# Mutations in an antibody Fv against Bacteroidota acylphosphatase

Target, acylphosphatase from Bacteroidota (residues unprefixed): MMRWRITIYGRVQGVFYRKSTQQKARQLGLVGWVMNRPDGSVLAEIQGTEELLQEMVDWCWQGPPACDVIKIEKTEVPVEPSEAFEIRI

Starting Fv (heavy chain H: and light chain L:, each numbered sequentially): VH: EVQLLESGGDLIQPGGSLRLSCAASGVTLSDYFMSWVRQAPGKGLEWVSIIYKADYTHYADSVKGRFTISRDNSKNTLYLQMHSLRAEDTAVYYCARIDGGRAMGVWGKGTTVTVSS VL: DIVMTQSPSFLSASVGDRVTITCRASQGINNALAWYQQKPGKAPKLLIQAASSLESGVPSRFSGSGSGTEFTLTISSLQPEDFATYYCQQYFSSRYTFGQGTKVEIK

All structures and effects reported here were derived from computational predictions, and none was measured.

## 1. H:Tyr52Thr

The H:Tyr52Thr mutation was predicted to compromise affinity severely. In CDR-H2, the tyrosine had packed against Trp61 and Gln62 on a target helix. The variant could not be placed reliably, probably because threonine is too short to cover that surface.

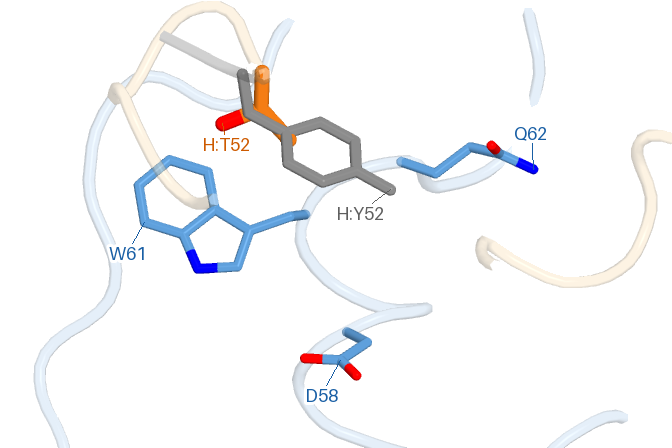
H:Tyr52Thr overlaid on the earlier pose near Asp58, Trp61 and Gln62, with the old side chain gray, the new one orange and target residues blue. The close-ups each come from a single predicted structure, whose polar contacts are dashed; the text goes by what most predictions agree on, which may be fewer bonds.

## 2. H:Gly101Phe/H:Arg102Met/L:Tyr91Phe

For H:Gly101Phe/H:Arg102Met/L:Tyr91Phe, predicted affinity was sharply down. In CDR-H3, H:Gly101 had grazed Pro65, and H:Arg102 had hydrogen-bonded to the Gln62 backbone, which methionine's side chain cannot do. L:Tyr91 in CDR-L3 had bonded to Gln62 through its own backbone. No dependable pose emerged, and the three effects could not be separated.

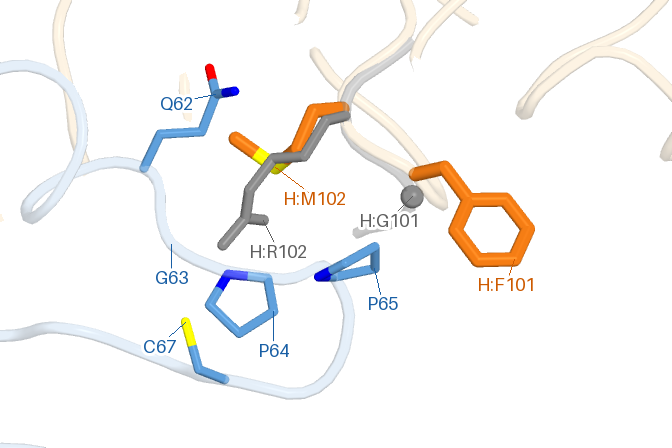
H:Arg102Met and H:Gly101Phe overlaid on the earlier pose near Gln62, Pro65 and Cys67.

## 3. H:Arg102Lys

Given H:Arg102Lys, the variant was expected to surpass the best design so far, and it was carried forward. Whereas arginine had engaged Gln62, lysine packed against Gln62 and Pro65 and hydrogen-bonded to the backbone of Pro64, Pro65 and Cys67. Its compact ammonium group probably suited this loop's carbonyls better than a broad guanidinium. H:Tyr52 also gained a hydrogen bond to Gln62, while L:Phe92 lost its packing on Gln27.

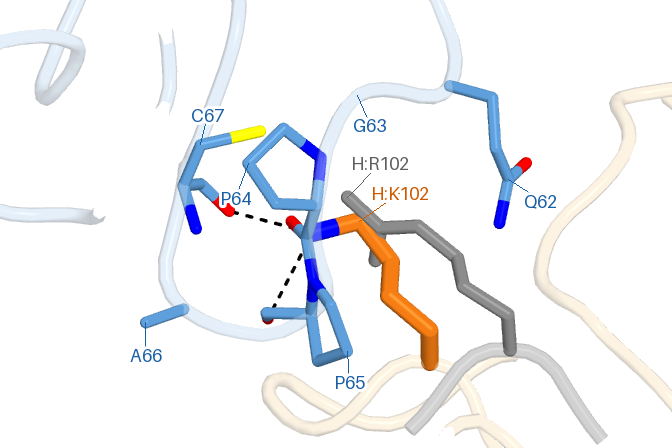
H:Arg102Lys beside Gln62, Pro64, Pro65 and Cys67.

## 4. H:Tyr52Asn/H:Tyr56Val/L:Gly28Ala

With H:Tyr52Asn/H:Tyr56Val/L:Gly28Ala in place, modelled binding was far weaker than for the best design so far. H:Tyr56 had hydrogen-bonded to Gln54 and Asp58 and packed on Asp58 and Trp61, whereas L:Gly28 had only brushed Gln27. Removing both CDR-H2 rings from around Trp61 plausibly explained why no reliable complex was obtained.

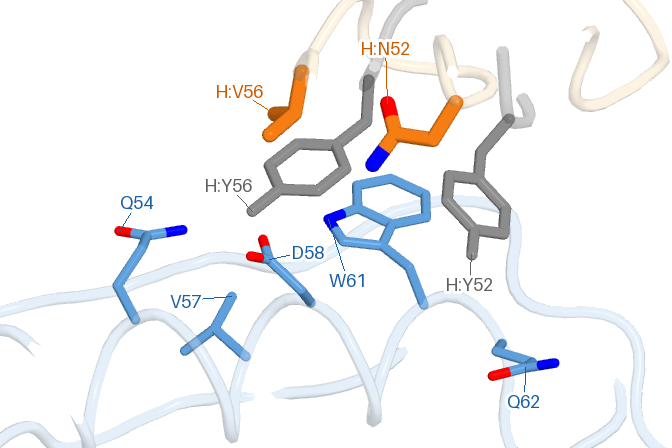
H:Tyr56Val and H:Tyr52Asn near Gln54, Asp58, Trp61 and Gln62.

## 5. H:Leu29Ile

The H:Leu29Ile variant was predicted to bind about as strongly as the best design so far and was not retained. Neither isomer made a persistent target contact from this CDR-H1 position.

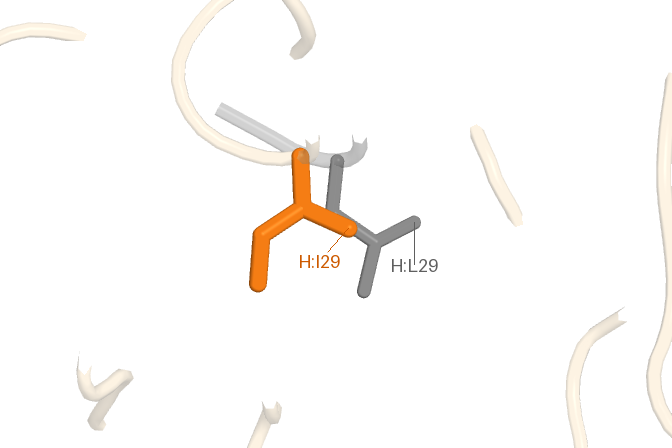
H:Leu29Ile, with no target residue close enough to be drawn.

## 6. H:Lys53Leu

H:Lys53Leu amounted to a major downgrade in predicted binding. This CDR-H2 lysine had formed a salt bridge with Asp68 and packed on Ile70, both on a target strand. The leucine variant had no reliable pose, suggesting that hydrophobic bulk could not replace the charge pair.

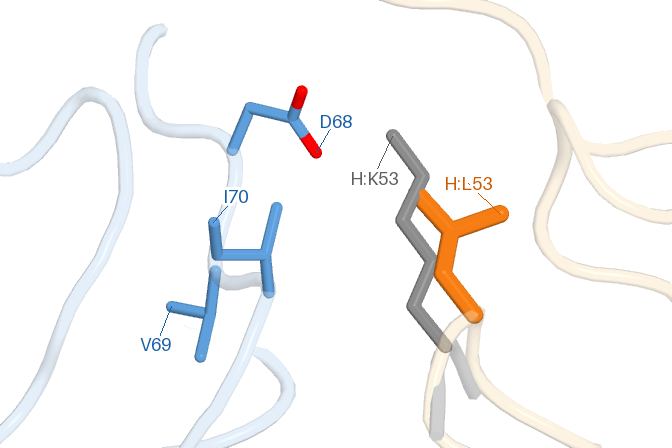
H:Lys53Leu overlaid on the earlier pose near Asp68, Val69 and Ile70.

## 7. H:Phe33His

The H:Phe33His mutation reduced predicted affinity. In CDR-H1, phenylalanine had lightly touched Trp61 and Val69. Histidine added a hydrogen bond to the Val69 backbone, but H:Tyr52 stopped packing on Gln62 and L:Phe92 lost its backbone bond to Trp59. The new bond apparently did not offset those losses.

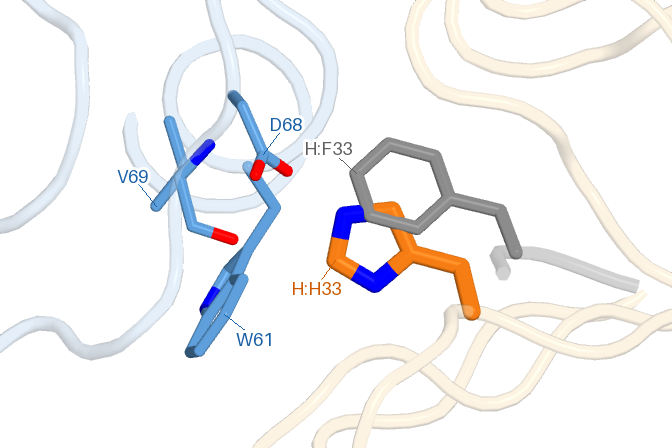
H:Phe33His near Trp61, Asp68 and Val69.

## 8. H:Phe33Pro/H:Gly101Asp/L:Ser94Gly

For H:Phe33Pro/H:Gly101Asp/L:Ser94Gly, predicted affinity was essentially flat, and the set was not kept. H:Pro33 made no lasting contact, H:Asp101 skimmed Pro65 as glycine had, and L:Gly94 traded serine's packing on Asp58 for a faint touch on Gln62. Gains elsewhere may have compensated: the L:Gly28 backbone bonded to Gln27, and L:Phe92 packed on Gln23 and Lys24.

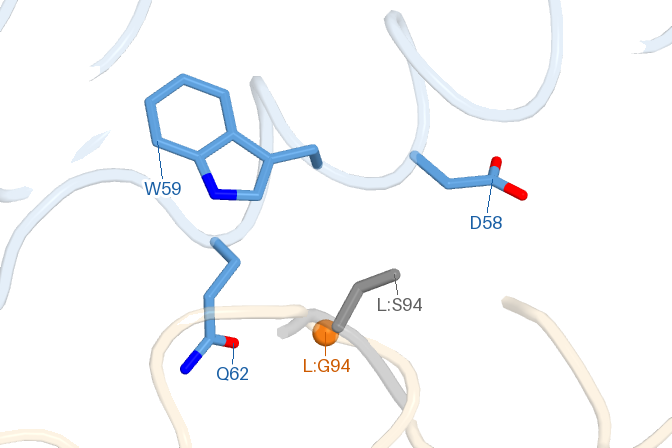
L:Ser94Gly near Asp58, Trp59 and Gln62.

## 9. H:Tyr52Phe/L:Tyr91Gln/L:Tyr96Gly

Given H:Tyr52Phe/L:Tyr91Gln/L:Tyr96Gly, the variant was expected to fall far short of the best design so far. All three tyrosines had hydrogen-bonded to Gln62, L:Tyr91 through its backbone. The complex could not be modelled with confidence, possibly because Gln62 lost both the H:Tyr52 hydroxyl and the L:Tyr96 side chain that had packed against it.

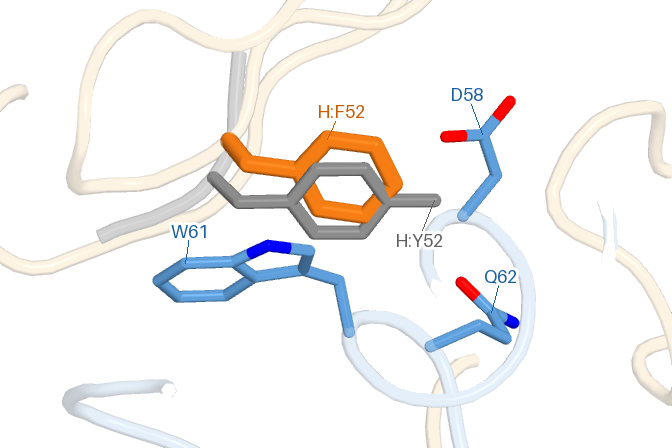
H:Tyr52Phe near Asp58, Trp61 and Gln62.

## 10. L:Tyr91Phe/L:Ser93Arg/L:Tyr96Val

With L:Tyr91Phe/L:Ser93Arg/L:Tyr96Val in CDR-L3, predicted engagement was much poorer, and the pose was uncertain. Valine could not reproduce the L:Tyr96 hydrogen bond to Gln62, and arginine added bulk and charge where L:Ser93 had just reached Trp59 and Gln62. Either could have contributed, as could the change at L:91.

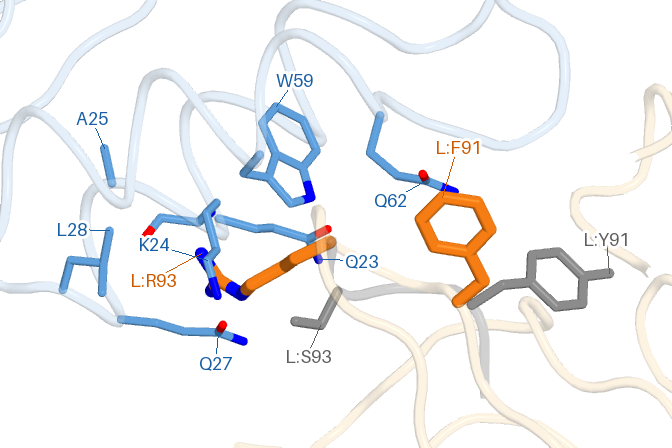
L:Ser93Arg and L:Tyr91Phe overlaid on the earlier pose near Lys24, Trp59 and Gln62.

## 11. H:His58Asp/H:Gly100Leu/H:Lys102Glu

The H:His58Asp/H:Gly100Leu/H:Lys102Glu variant was predicted to bind far less strongly than the best design so far. H:His58 had hydrogen-bonded to the target's Asp58, and H:Gly100 had grazed Pro65 and Cys67. No credible pose remained. Acidic side chains would probably be repelled by Asp58 and by the carbonyls around H:Lys102, and leucine may have crowded the loop.

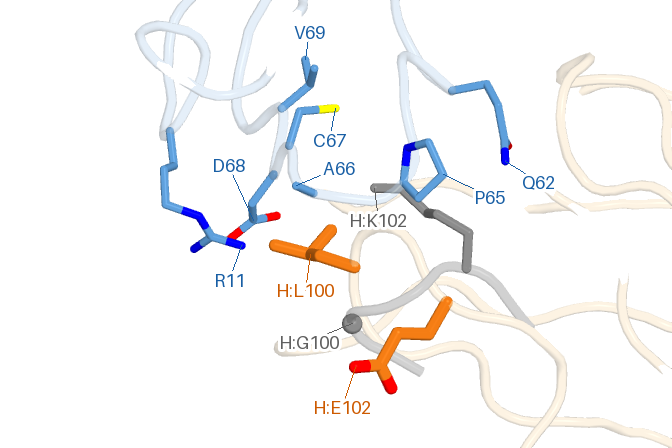
H:Lys102Glu and H:Gly100Leu overlaid on the earlier pose near Gln62, Pro65, Cys67 and Asp68.

## 12. H:Tyr56His/H:His58Asn/L:Tyr91Gln

H:Tyr56His/H:His58Asn/L:Tyr91Gln was an upgrade in predicted binding and became the best design so far. H:His56 gave up tyrosine's bond to Gln54 but hydrogen-bonded to both Asp58 and Trp61 while still packing on Trp61. H:Asn58 only brushed Asp58, and L:Gln91 preserved the backbone bond to Gln62. The smaller polar ring may have fitted the helix better, although this round did not isolate it.

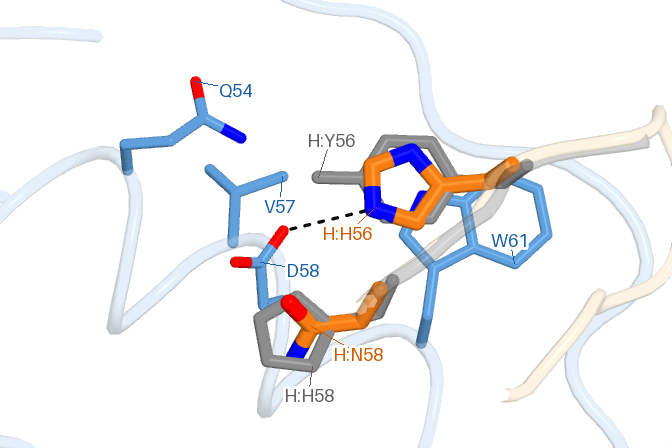
H:Tyr56His and H:His58Asn near Gln54, Asp58 and Trp61.

## 13. H:Lys53Phe/L:Gln91His/L:Ser93Val

The H:Lys53Phe/L:Gln91His/L:Ser93Val mutations greatly reduced predicted affinity. H:Phe53 still packed on Ile70, but the Asp68 salt bridge was gone. L:His91 kept the Gln62 bond and added packing on Pro65, L:Val93 remained marginal, and L:Ser94 stopped packing on Asp58. Together with round 6, this pointed to the missing charge as the likeliest cause.

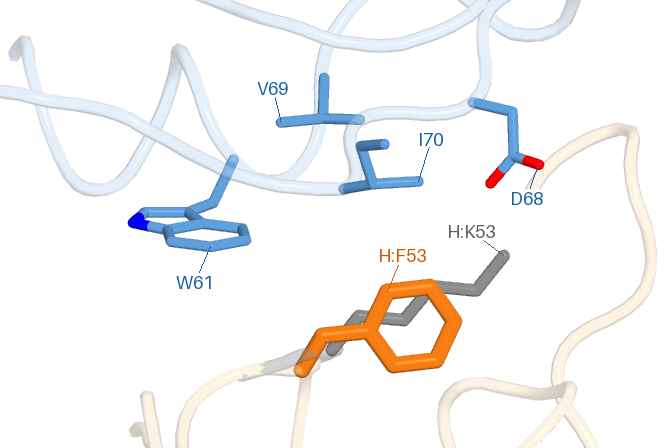
H:Lys53Phe near Asp68 and Ile70.

## 14. H:His56Leu/L:Phe92Trp/L:Ser93Gly

For H:His56Leu/L:Phe92Trp/L:Ser93Gly, predicted affinity dropped steeply, with no trustworthy pose. Leucine could not make the H:His56 hydrogen bonds to Asp58 and Trp61. Tryptophan may have been too large where L:Phe92 had packed on Gln23 and Lys24, and glycine may have loosened CDR-L3. Their individual roles were unresolved.

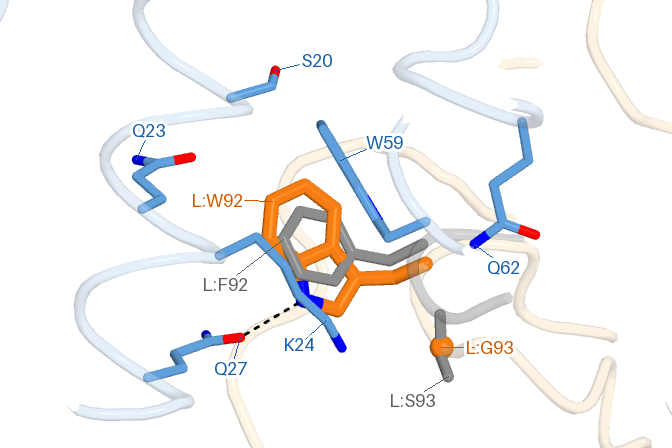
L:Phe92Trp and L:Ser93Gly near Gln23, Lys24 and Trp59.

## 15. H:Gly101Arg/L:Phe92Met/L:Ser93Asn

Given H:Gly101Arg/L:Phe92Met/L:Ser93Asn, binding was expected to fall short of the best design so far. H:Arg101 gained packing on Pro65, and L:Asn93 stayed as peripheral as serine. L:Met92 retained the backbone bond to Trp59 but lost the packing on Gln23 and Lys24, suggesting that a flat ring suited this helical surface better than a flexible chain.

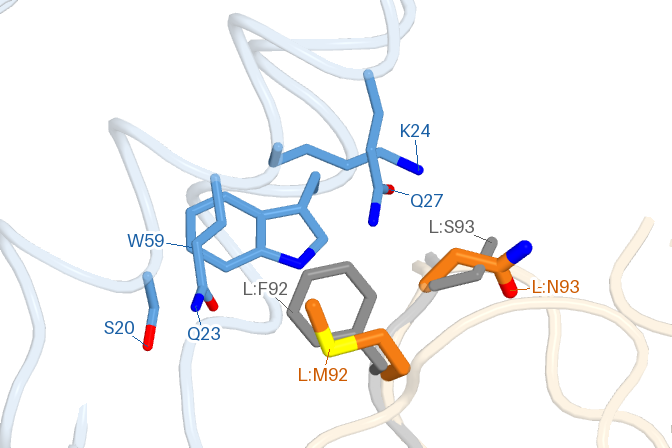
L:Phe92Met and L:Ser93Asn near Gln23, Lys24 and Trp59.

## 16. H:Leu29Ile/H:Phe33Ala/L:Arg95Pro

With H:Leu29Ile/H:Phe33Ala/L:Arg95Pro in place, modelled binding was far stronger, and the set was carried forward. None of the new residues contacted the target consistently, and the light touches of H:Phe33 on Trp61 and Val69 and of L:Arg95 on Glu55 disappeared.

Elsewhere, H:Lys102 exchanged its bond to the Pro65 backbone for one to the Gln62 backbone and packed on Cys67, while L:Ser93 hydrogen-bonded to Lys24. Packing of H:Lys53 on Ile70 and of L:Ser94 on Asp58 was lost. These shifts did not clearly explain so large a gain. Since H:Leu29Ile alone had been neutral, space freed by alanine or CDR-L3 stiffening by proline may have acted indirectly.

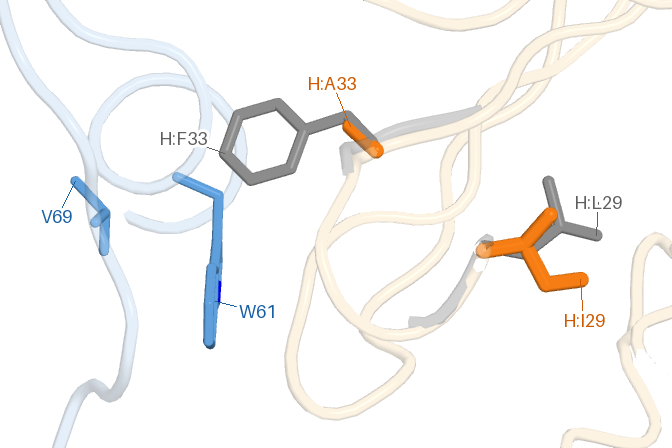
H:Phe33Ala and H:Leu29Ile, shown with Trp61 and Val69.

## 17. H:His56Tyr

The H:His56Tyr variant was predicted to bind less strongly than the best design so far. The restored tyrosine hydrogen-bonded to Gln54 and Asp58 and packed on Val57, Asp58 and Trp61, but lacked histidine's hydrogen bond to Trp61. This single reversion favored histidine here, and suggested that its bond mattered more than broader packing.

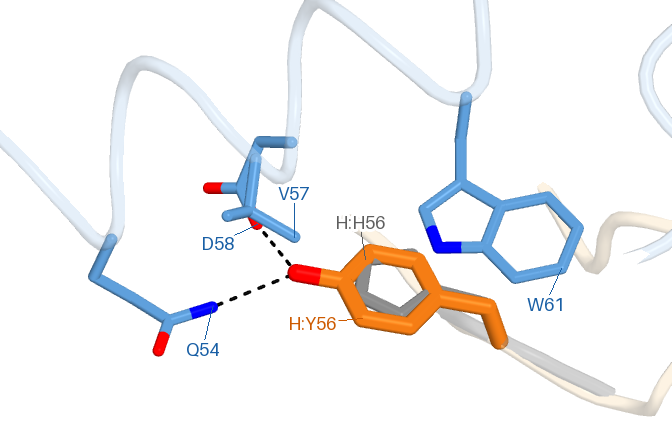
H:His56Tyr near Gln54, Val57, Asp58 and Trp61.

## 18. H:Gly101Ser/L:Ala32Leu/L:Tyr96Trp

H:Gly101Ser/L:Ala32Leu/L:Tyr96Trp represented a large downgrade in predicted binding. H:Ser101 lost the backbone-to-backbone bond that glycine had by then formed with Pro65. In CDR-L1, L:Leu32 packed on Pro65 as alanine had. L:Trp96 still packed on Gln62 but no longer hydrogen-bonded to it, and the L:Gln91 bond to Gln62 also vanished, as did packing of H:Lys102 on Cys67 and L:Phe92 on Gln23. The larger side chains probably disturbed the fit around Gln62 and Pro65.

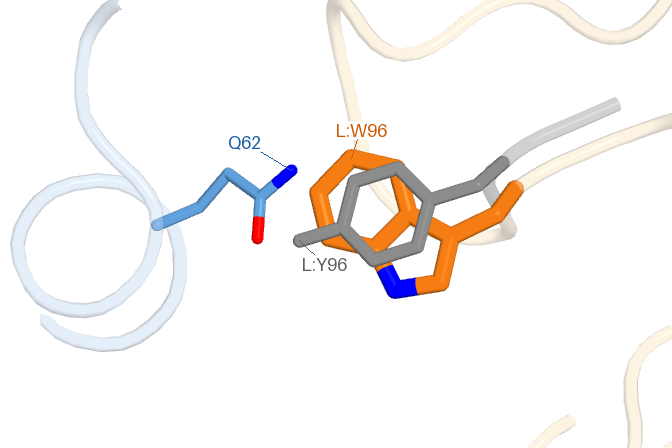
L:Tyr96Trp beside Gln62.

## Final design and what the target favors

The best design overall came from round 16. It carried H:Leu29Ile/H:Phe33Ala/H:Tyr56His/H:His58Asn/H:Arg102Lys/L:Tyr91Gln/L:Arg95Pro and was predicted to bind far better than the starting Fv, with a confidently modelled interface.

Final sequence: VH: EVQLLESGGDLIQPGGSLRLSCAASGVTISDYAMSWVRQAPGKGLEWVSIIYKADHTNYADSVKGRFTISRDNSKNTLYLQMHSLRAEDTAVYYCARIDGGKAMGVWGKGTTVTVSS VL: DIVMTQSPSFLSASVGDRVTITCRASQGINNALAWYQQKPGKAPKLLIQAASSLESGVPSRFSGSGSGTEFTLTISSLQPEDFATYYCQQQFSSPYTFGQGTKVEIK

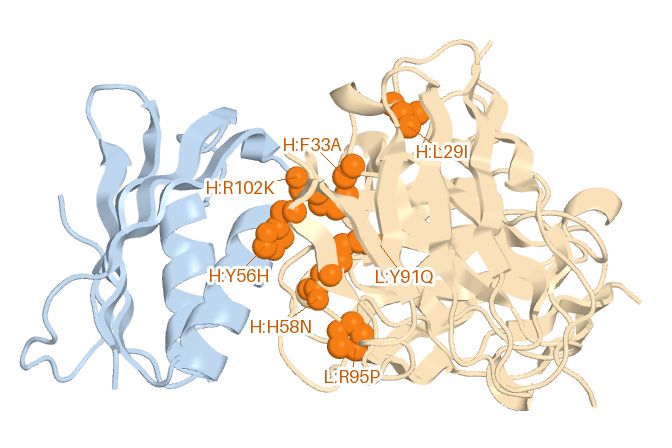
The final complex, with the target pale blue, the binder pale orange and side chains that differ from the start as orange spheres.

The predictions favored a binder that surrounded Trp61 and Gln62 with both packing and hydrogen bonds. Tyrosines at H:52 and L:96 supplied both to Gln62, supported by the L:91 backbone, while H:Tyr52 and H:Ala54 packed on Trp61. Histidine was preferred to tyrosine at H:56, where it linked Asp58 and Trp61. Two lysines were favored for different partners: H:Lys53 for the Asp68 carboxylate, and H:Lys102 for the backbone of Gln62 and the following loop. On the other helix, the modelled interface used L:Phe92 against Gln23 and Lys24, with hydrogen bonds from L:Ser93 to Lys24, L:Asn30 to Gln23 and L:Gln27 to the target's Gln27.

Single mutations argued against shrinking H:52, making H:53 hydrophobic or placing histidine at H:33. Combined mutations suggested, less directly, avoiding aliphatic residues at H:56, acids at H:58 and H:102, and replacement of L:Phe92 or L:Tyr96. Added contacts did not ensure better predicted binding, and the largest gain came from mutations at the margins of the interface or outside it.